# Side-chain substitutions in a minibinder against a DUF465 protein

The target was a DUF465 domain-containing protein from an Aliiglaciecola species. The site was a mostly helical surface, with a tyrosine and several aliphatic side chains set among glutamates and other polar residues.

Target sequence: MQFEKHTLVNDFPEHHHTIRHLKMNDLHFAKLFDQYHEIENEVHQIEEKNNPVSDEYLETLKNQRISLKDQLYRLIQKTEKAL

Starting minibinder, 94 residues: MKIKASKSEKKVVLKIFESLIDKLKKRLKSGEAISGDRTLLRLFEREYREFRKSGTMSEKAIKYLFLQVLYFASDDPNADEYLRALKKLAKYFQ

Predicted complex (target, then binder):
């Protein structure tokens, strides 16, 4: 059973250390990270396990995932520029 | 499959819907809206009306509300109450 995780680290492997730093030290980042993780897990479960949800609900989750990912990436970039 | 919420559970779930709808309406007015937010508002309002009438929820609906509380209401002082209530309802399906 090999299952690729769609975590933020898997999406941005070159930013691994910054992600870990922010997750541990920035409450706002940690909250967004947790929101992203939970939504990604649900989207993945719906698509992998053919869960019966409406296309509208899946689309709204996917839009939220995109927005969270963008916000997380902006925080990563901001942190790396300040170093 | 759906479960019928108790009187106290219905009260909490109605509060959850009302809080989410309010937060989403505020986001739409603020200019911070993202793609799909108007669709999401229509979905919340429809689900709210249906739940208000029936008092019933599917496991899918409970999971969806849980994610939306995390997304919109994690800083809400009532967020822990909302998440606990949804978790208890979800255990019915386990």
């Amino acid at each position: 059973m090999q299952f690729e995780k769609h975590t933020l680290v898997n999406d941005f492997p070159e930013h691994h250390h910054t992600i870990r730093h922010l997750k541990m030290n920035d409450l706002h980042f940690a909250k967004l990270f947790d929101q992203y993780h939970e939504i990604e897990n649900e989207v993945h479960q719906i698509e992998e396990k053919n869960n019966p949800v409406s296309d509208e609900y899946l689309e709204t989750l996917k839009n939220q995932r995109i927005s969270l990912k963008d916000q997380l990436y902006r925080l990563i970039q901001k942190t790396e520029k300040a170093l | 499959m759906k479960i019928k919420a108790s009187k106290s559970e219905k009260k909490v779930v109605l509060k959850i819907f009302e809080s989410l709808i309010d937060k989403l309406k505020k986001r739409l007015k603020s200019g911070e809206a993202i793609s799909g937010d108007r669709t999401l508002l229509r979905l919340f309002e429809r689900e709210y009306r249906e739940f208000r009438k029936s008092g019933t929820m599917s496991e899918k609906a409970i999971k969806y509300l849980f994610l939306q509380v995390l997304y919109f209401a994690s800083d809400d002082p009532n967020a822990d109450e909302y998440l606990r209530a949804l978790k208890k309802l979800a255990k019915y399906f386990q």

All structures and outcomes here were computed, and only experiments could confirm them. Each candidate was made from the working design, the best one up to that point, and compared with it. Substitutions always refer to the binder.

## L40M/K60Y/Y64K

L40M/K60Y/Y64K ranked about level with the start and was not kept. On binder helix 3, Tyr64 had packed against target Tyr57 and Leu61 and hydrogen-bonded to target Thr60, whereas lysine retained only the Tyr57 contact. Binder Met40 and Tyr60 both reached that tyrosine too, and Tyr60 hydrogen-bonded to target Glu42. These gains may have offset the losses, which included salt bridges to target Glu56 and Lys31.

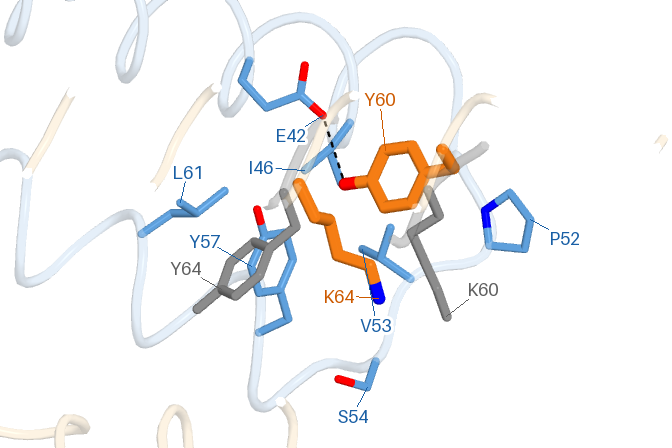
K60Y and Y64K near target Glu42, Val53, Tyr57 and Leu61, with old side chains gray, new ones orange and target residues blue. Dashes in these pictures mark polar contacts in a single prediction; the discussion ignores those that don't recur across predictions.

## L43I

L43I came out ahead in the prediction and became the working design. Both side chains packed against target Glu56 and Tyr57 from helix 2. The visible difference lay at binder Lys60, which left target Val53 for Tyr57 and a salt bridge with Asp55. Isoleucine branches closer to the backbone and may have adjusted how the helices sat.

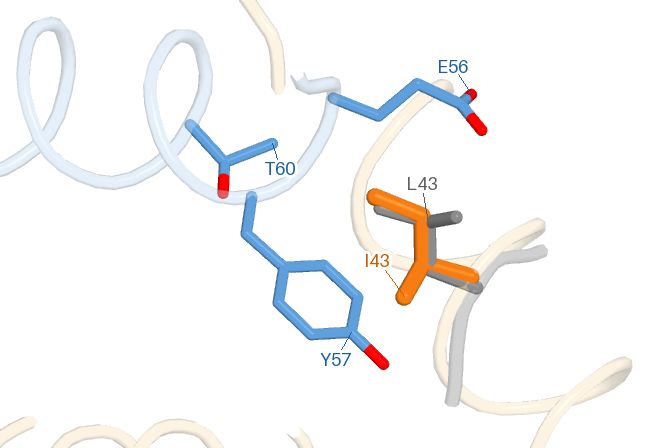
L43I beside target Glu56, Tyr57 and Thr60.

## I43S

I43S was predicted to destabilize the complex, so Ile43 stayed. The small, polar serine only grazed target Glu56. Despite new contacts elsewhere, binder Arg46 lost its salt bridge to target Glu56, and binder Glu47 its hydrogen bond to target Tyr57. Nonpolar bulk here probably supported the surrounding interface.

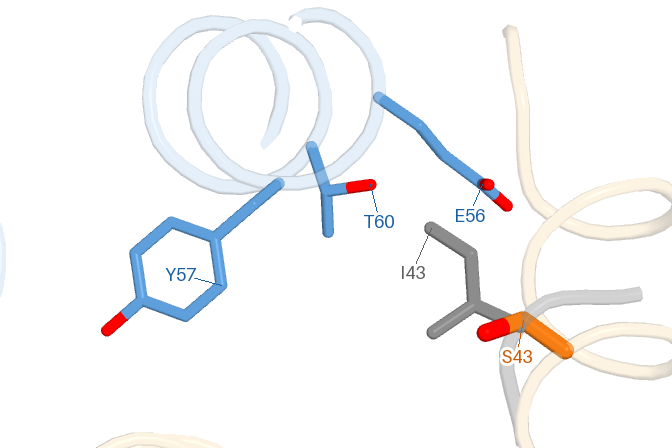
I43S beside target Glu56, Tyr57 and Thr60.

## I43L/Y71F/D75S

I43L/Y71F/D75S ranked lower and was dropped. On binder helix 3, Phe71 preserved the packing against target Gln64 and Leu68 and added Ile39, while Ser75 in the following loop gave up the salt bridge to target Lys31. Undoing the favorable L43I plausibly contributed, although the effects could not be separated.

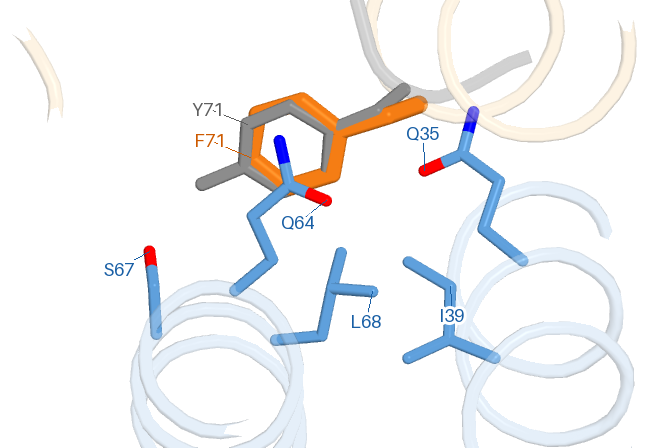
Y71F among target Ile39, Gln64 and Leu68.

## G36A

G36A was disfavored by the calculation, and glycine was retained. This binder loop position went from brushing target Thr60 and Asn63 to packing against them. However, neighboring Ser35 traded its backbone hydrogen bond to target Asn63 for a side-chain one, and binder Arg46 and Glu47 lost their polar links. The loop may have needed glycine's small size or backbone freedom.

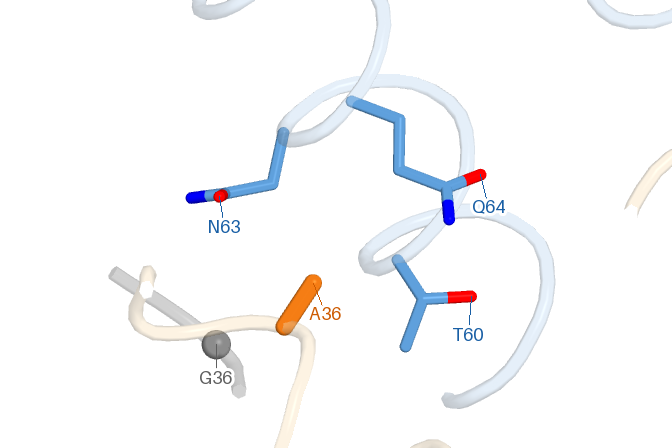
G36A near target Thr60, Asn63 and Gln64.

## I43V/E47V/F72H

I43V/E47V/F72H fell far behind in the prediction and was discarded. It could not be placed reliably on the target, so its contacts were unknown. Binder Val43 shortened a packing side chain, and Val47 could not supply glutamate's hydrogen bond to target Tyr57. Either might have mattered more than replacing binder Phe72, which had only skimmed target Gln64.

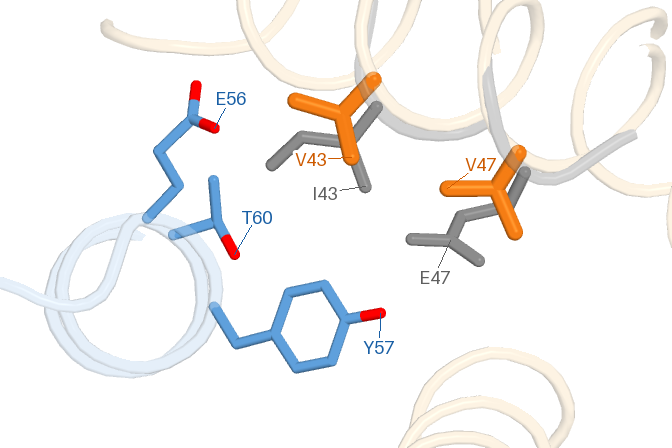
I43V and E47V overlaid on the earlier design's pose, near target Glu56, Tyr57 and Thr60.

## K60R/L67Q/Q68N

K60R/L67Q/Q68N ranked far lower, without a dependable binding arrangement, and was set aside. Binder Leu67 had lain against target Glu38, Ile39, Glu42 and Leu61, where a polar glutamine might fit poorly. Shortening binder Gln68 could also have put target Gln64 beyond hydrogen-bonding reach.

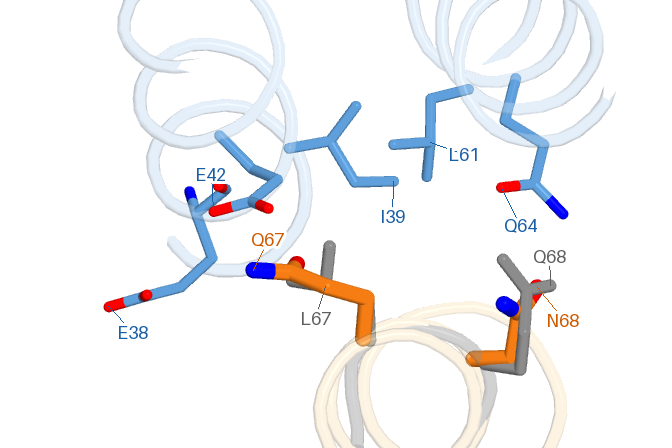
L67Q and Q68N overlaid on the earlier design's pose, near target Glu38, Ile39, Glu42, Leu61 and Gln64.

## L40N/R46F/L67A

L40N/R46F/L67A was strongly disfavored by the calculation and was not adopted. No trustworthy complex emerged. The substitutions replaced the leucine resting on target Thr60, removed the charge paired with target Glu56 and cut away most of binder Leu67. Any of these could have contributed.

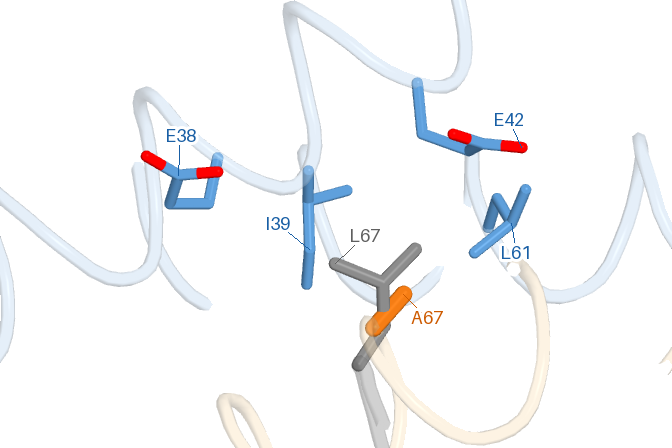
L67A facing target Glu38, Ile39, Glu42 and Leu61.

## E47I/K60Q/Y64F

E47I/K60Q/Y64F came out far behind, leaving the working design unchanged. Its position on the target was uncertain. Each substitution removed a group that had made a polar contact, with target Tyr57, Asp55 and Thr60 respectively, and losing them together may have left the binder poorly oriented.

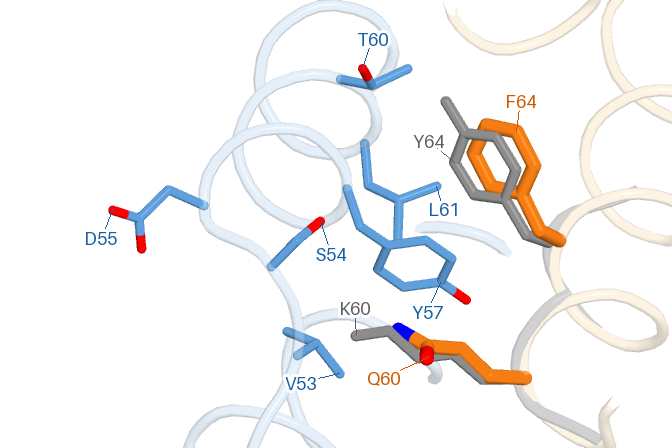
Y64F and K60Q near target Asp55, Tyr57, Thr60 and Leu61.

## Y64F/L70G/Y71F

Y64F/L70G/Y71F was predicted to stabilize the complex and joined L43I in the working design. On binder helix 3, Phe64 packed against target Thr60 instead of hydrogen-bonding to it, while still contacting target Tyr57 and Leu61. Binder Phe71 stayed against target Gln64 and Leu68. Binder Gly70 lost leucine's packing against target Glu38 but kept the hydrogen bond to target Gln35, which needed only backbone atoms.

Removing tyrosine hydroxyls may have made the rings cheaper to bury, but the contacts did not clearly explain the gain, and no substitution was tested alone.

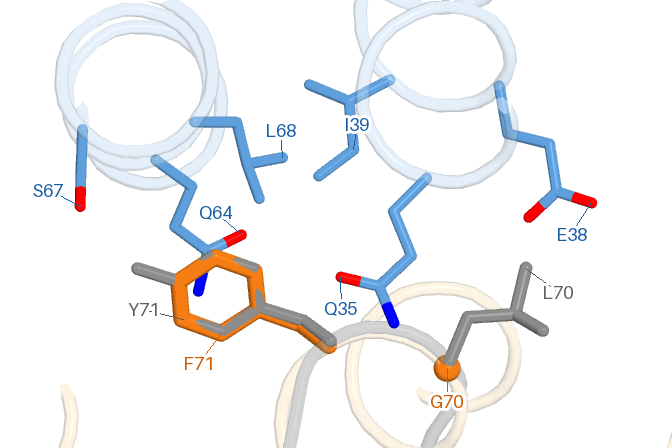
Y71F and L70G near target Gln35, Glu38, Gln64 and Leu68.

## A61E/F64Y/Q68E

A61E/F64Y/Q68E ranked far lower and was rejected, with no reliable bound geometry. Tyrosine at binder position 64 had been compatible with a defined interface earlier, which cast suspicion on the new glutamates. They replaced residues beside target Tyr57 and Gln64, and the already acidic site may have repelled them.

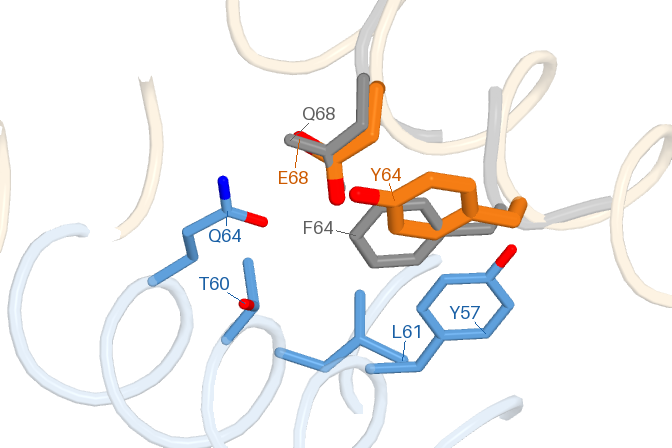
F64Y and Q68E overlaid on the earlier design's pose, near target Tyr57, Thr60, Leu61 and Gln64.

## S35K/K60Q/K63R

S35K/K60Q/K63R was favored by the calculation, and all three substitutions were carried forward. On binder helix 3, Lys63 had hardly reached target Glu42 and Gln45. Arginine packed against Glu42, formed a salt bridge with it and hydrogen-bonded to Gln45, as its broad guanidinium group allows. Binder Lys35 kept the loop's backbone hydrogen bond to target Asn63 and added packing there, while binder position 60 was marginal both before and after. Arg63 offered the most obvious explanation, but its contribution was not isolated.

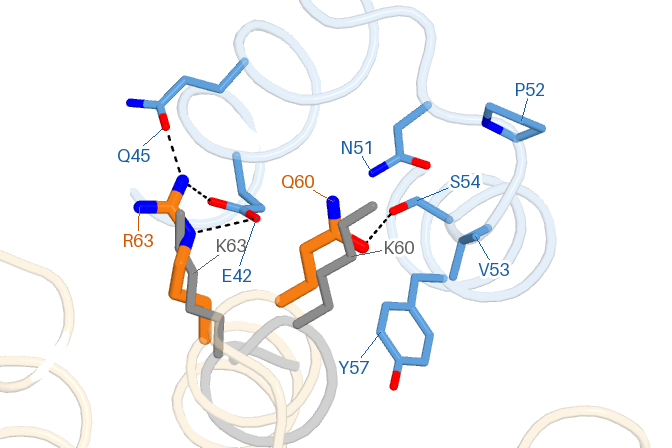
K60Q and K63R near target Glu42, Gln45, Val53 and Tyr57.

## K7E/G36A/F66W

K7E/G36A/F66W was predicted to destabilize the complex greatly and was dropped. Binder Glu7, on helix 1, made no lasting target contact, and binder Trp66 merely grazed target Glu38. Binder Ala36 again pressed against target Thr60 and Asn63, and the loop again lost its backbone hydrogen bond. Binder Leu67 also came away from target Leu61. G36A was a reasonable suspect, though the other substitutions may have deepened the loss.

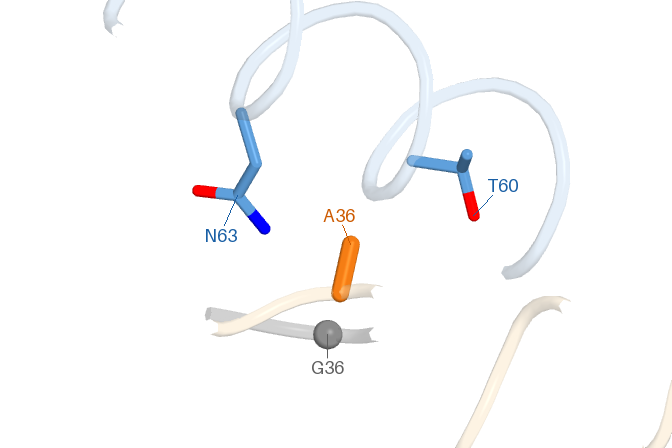
G36A beside target Thr60 and Asn63.

## L67R

L67R came out far behind in the prediction, so leucine stayed. Arginine still packed against target Glu38 and Leu61 and even formed a salt bridge with Glu38. However, it lost the packing against target Glu42, and binder Arg63 lost its salt bridge to that residue. The spot apparently suited a compact hydrophobic group despite the glutamates around it, whose methylene groups also offer nonpolar surface.

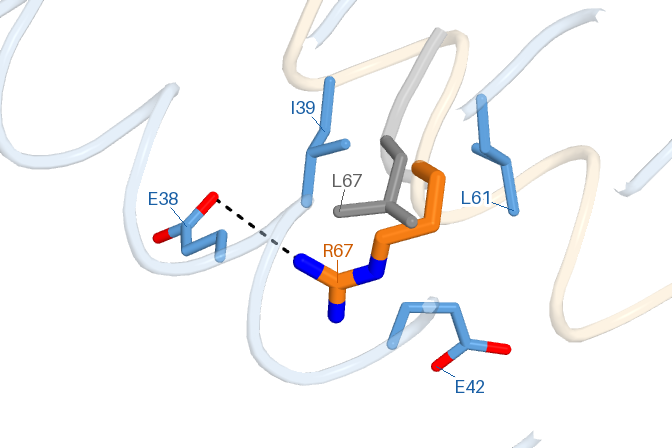
L67R among target Glu38, Ile39, Glu42 and Leu61.

## L40A

L40A left the ranking essentially unchanged and was not kept. Leucine had packed against target Thr60 from helix 2, and alanine scarcely reached it, suggesting that this contact contributed little.

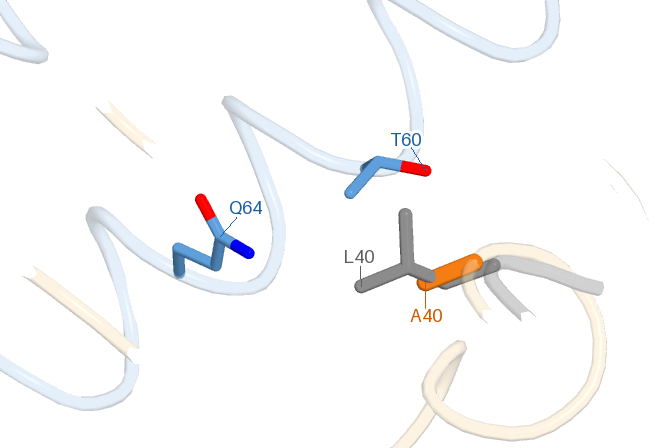
L40A near target Thr60 and Gln64.

## R84A

R84A ranked about even with the working design, which was retained. Neither side chain at this helix 4 position made steady contact with the target, consistent with the neutral result.

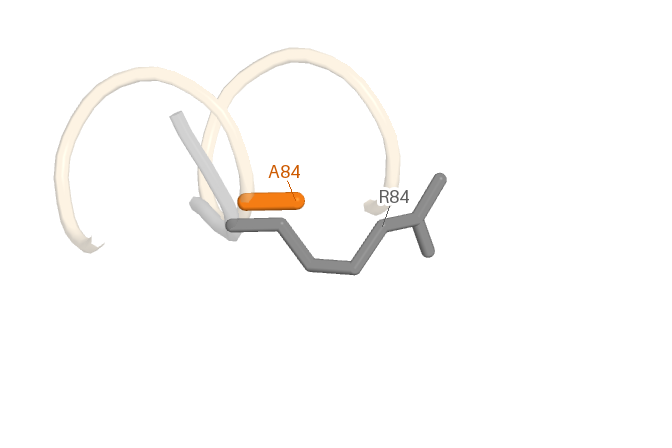
R84A, with no target residue close enough to be drawn.

## The resulting design

The best design carried S35K/L43I/K60Q/K63R/Y64F/L70G/Y71F. It ranked far higher than the start, and its interface was predicted with confidence.

Final sequence: MKIKASKSEKKVVLKIFESLIDKLKKRLKSGEAIKGDRTLLRIFEREYREFRKSGTMSEQAIRFLFLQVGFFASDDPNADEYLRALKKLAKYFQ

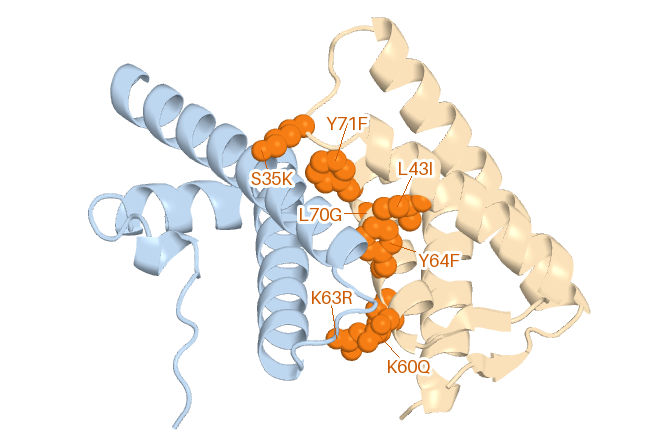
The whole final complex, with the target pale blue, the binder pale orange and side chains that differ from the start as orange spheres.

## What this target wants from a binder

The predictions favored a hydrophobic face on binder helix 3, with Phe64 against target Tyr57, Thr60 and Leu61, Leu67 against target Glu38, Glu42 and Leu61, and Phe71 against target Gln64 and Leu68. Single substitutions gave the clearest preferences: leucine over arginine at binder position 67, isoleucine over leucine or serine at 43, and glycine over alanine at 36.

Around that face, the favored design paired binder Arg63 with target Glu42 and Gln45, Arg46 with target Glu56, Glu47 with target Tyr57, and Gln68 with target Gln64. Binder positions 35 and 70 hydrogen-bonded through their backbones and accepted different side chains, while 40 and 84 tolerated alanine.

The predictions argued against crowding the loop at binder position 36, putting a small polar residue at 43 or charging 67, even for a new salt bridge. More tentatively, since the evidence came from combined substitutions, they disfavored hydrophobic replacements for binder Glu47 and extra acidic residues on the contact face of helix 3.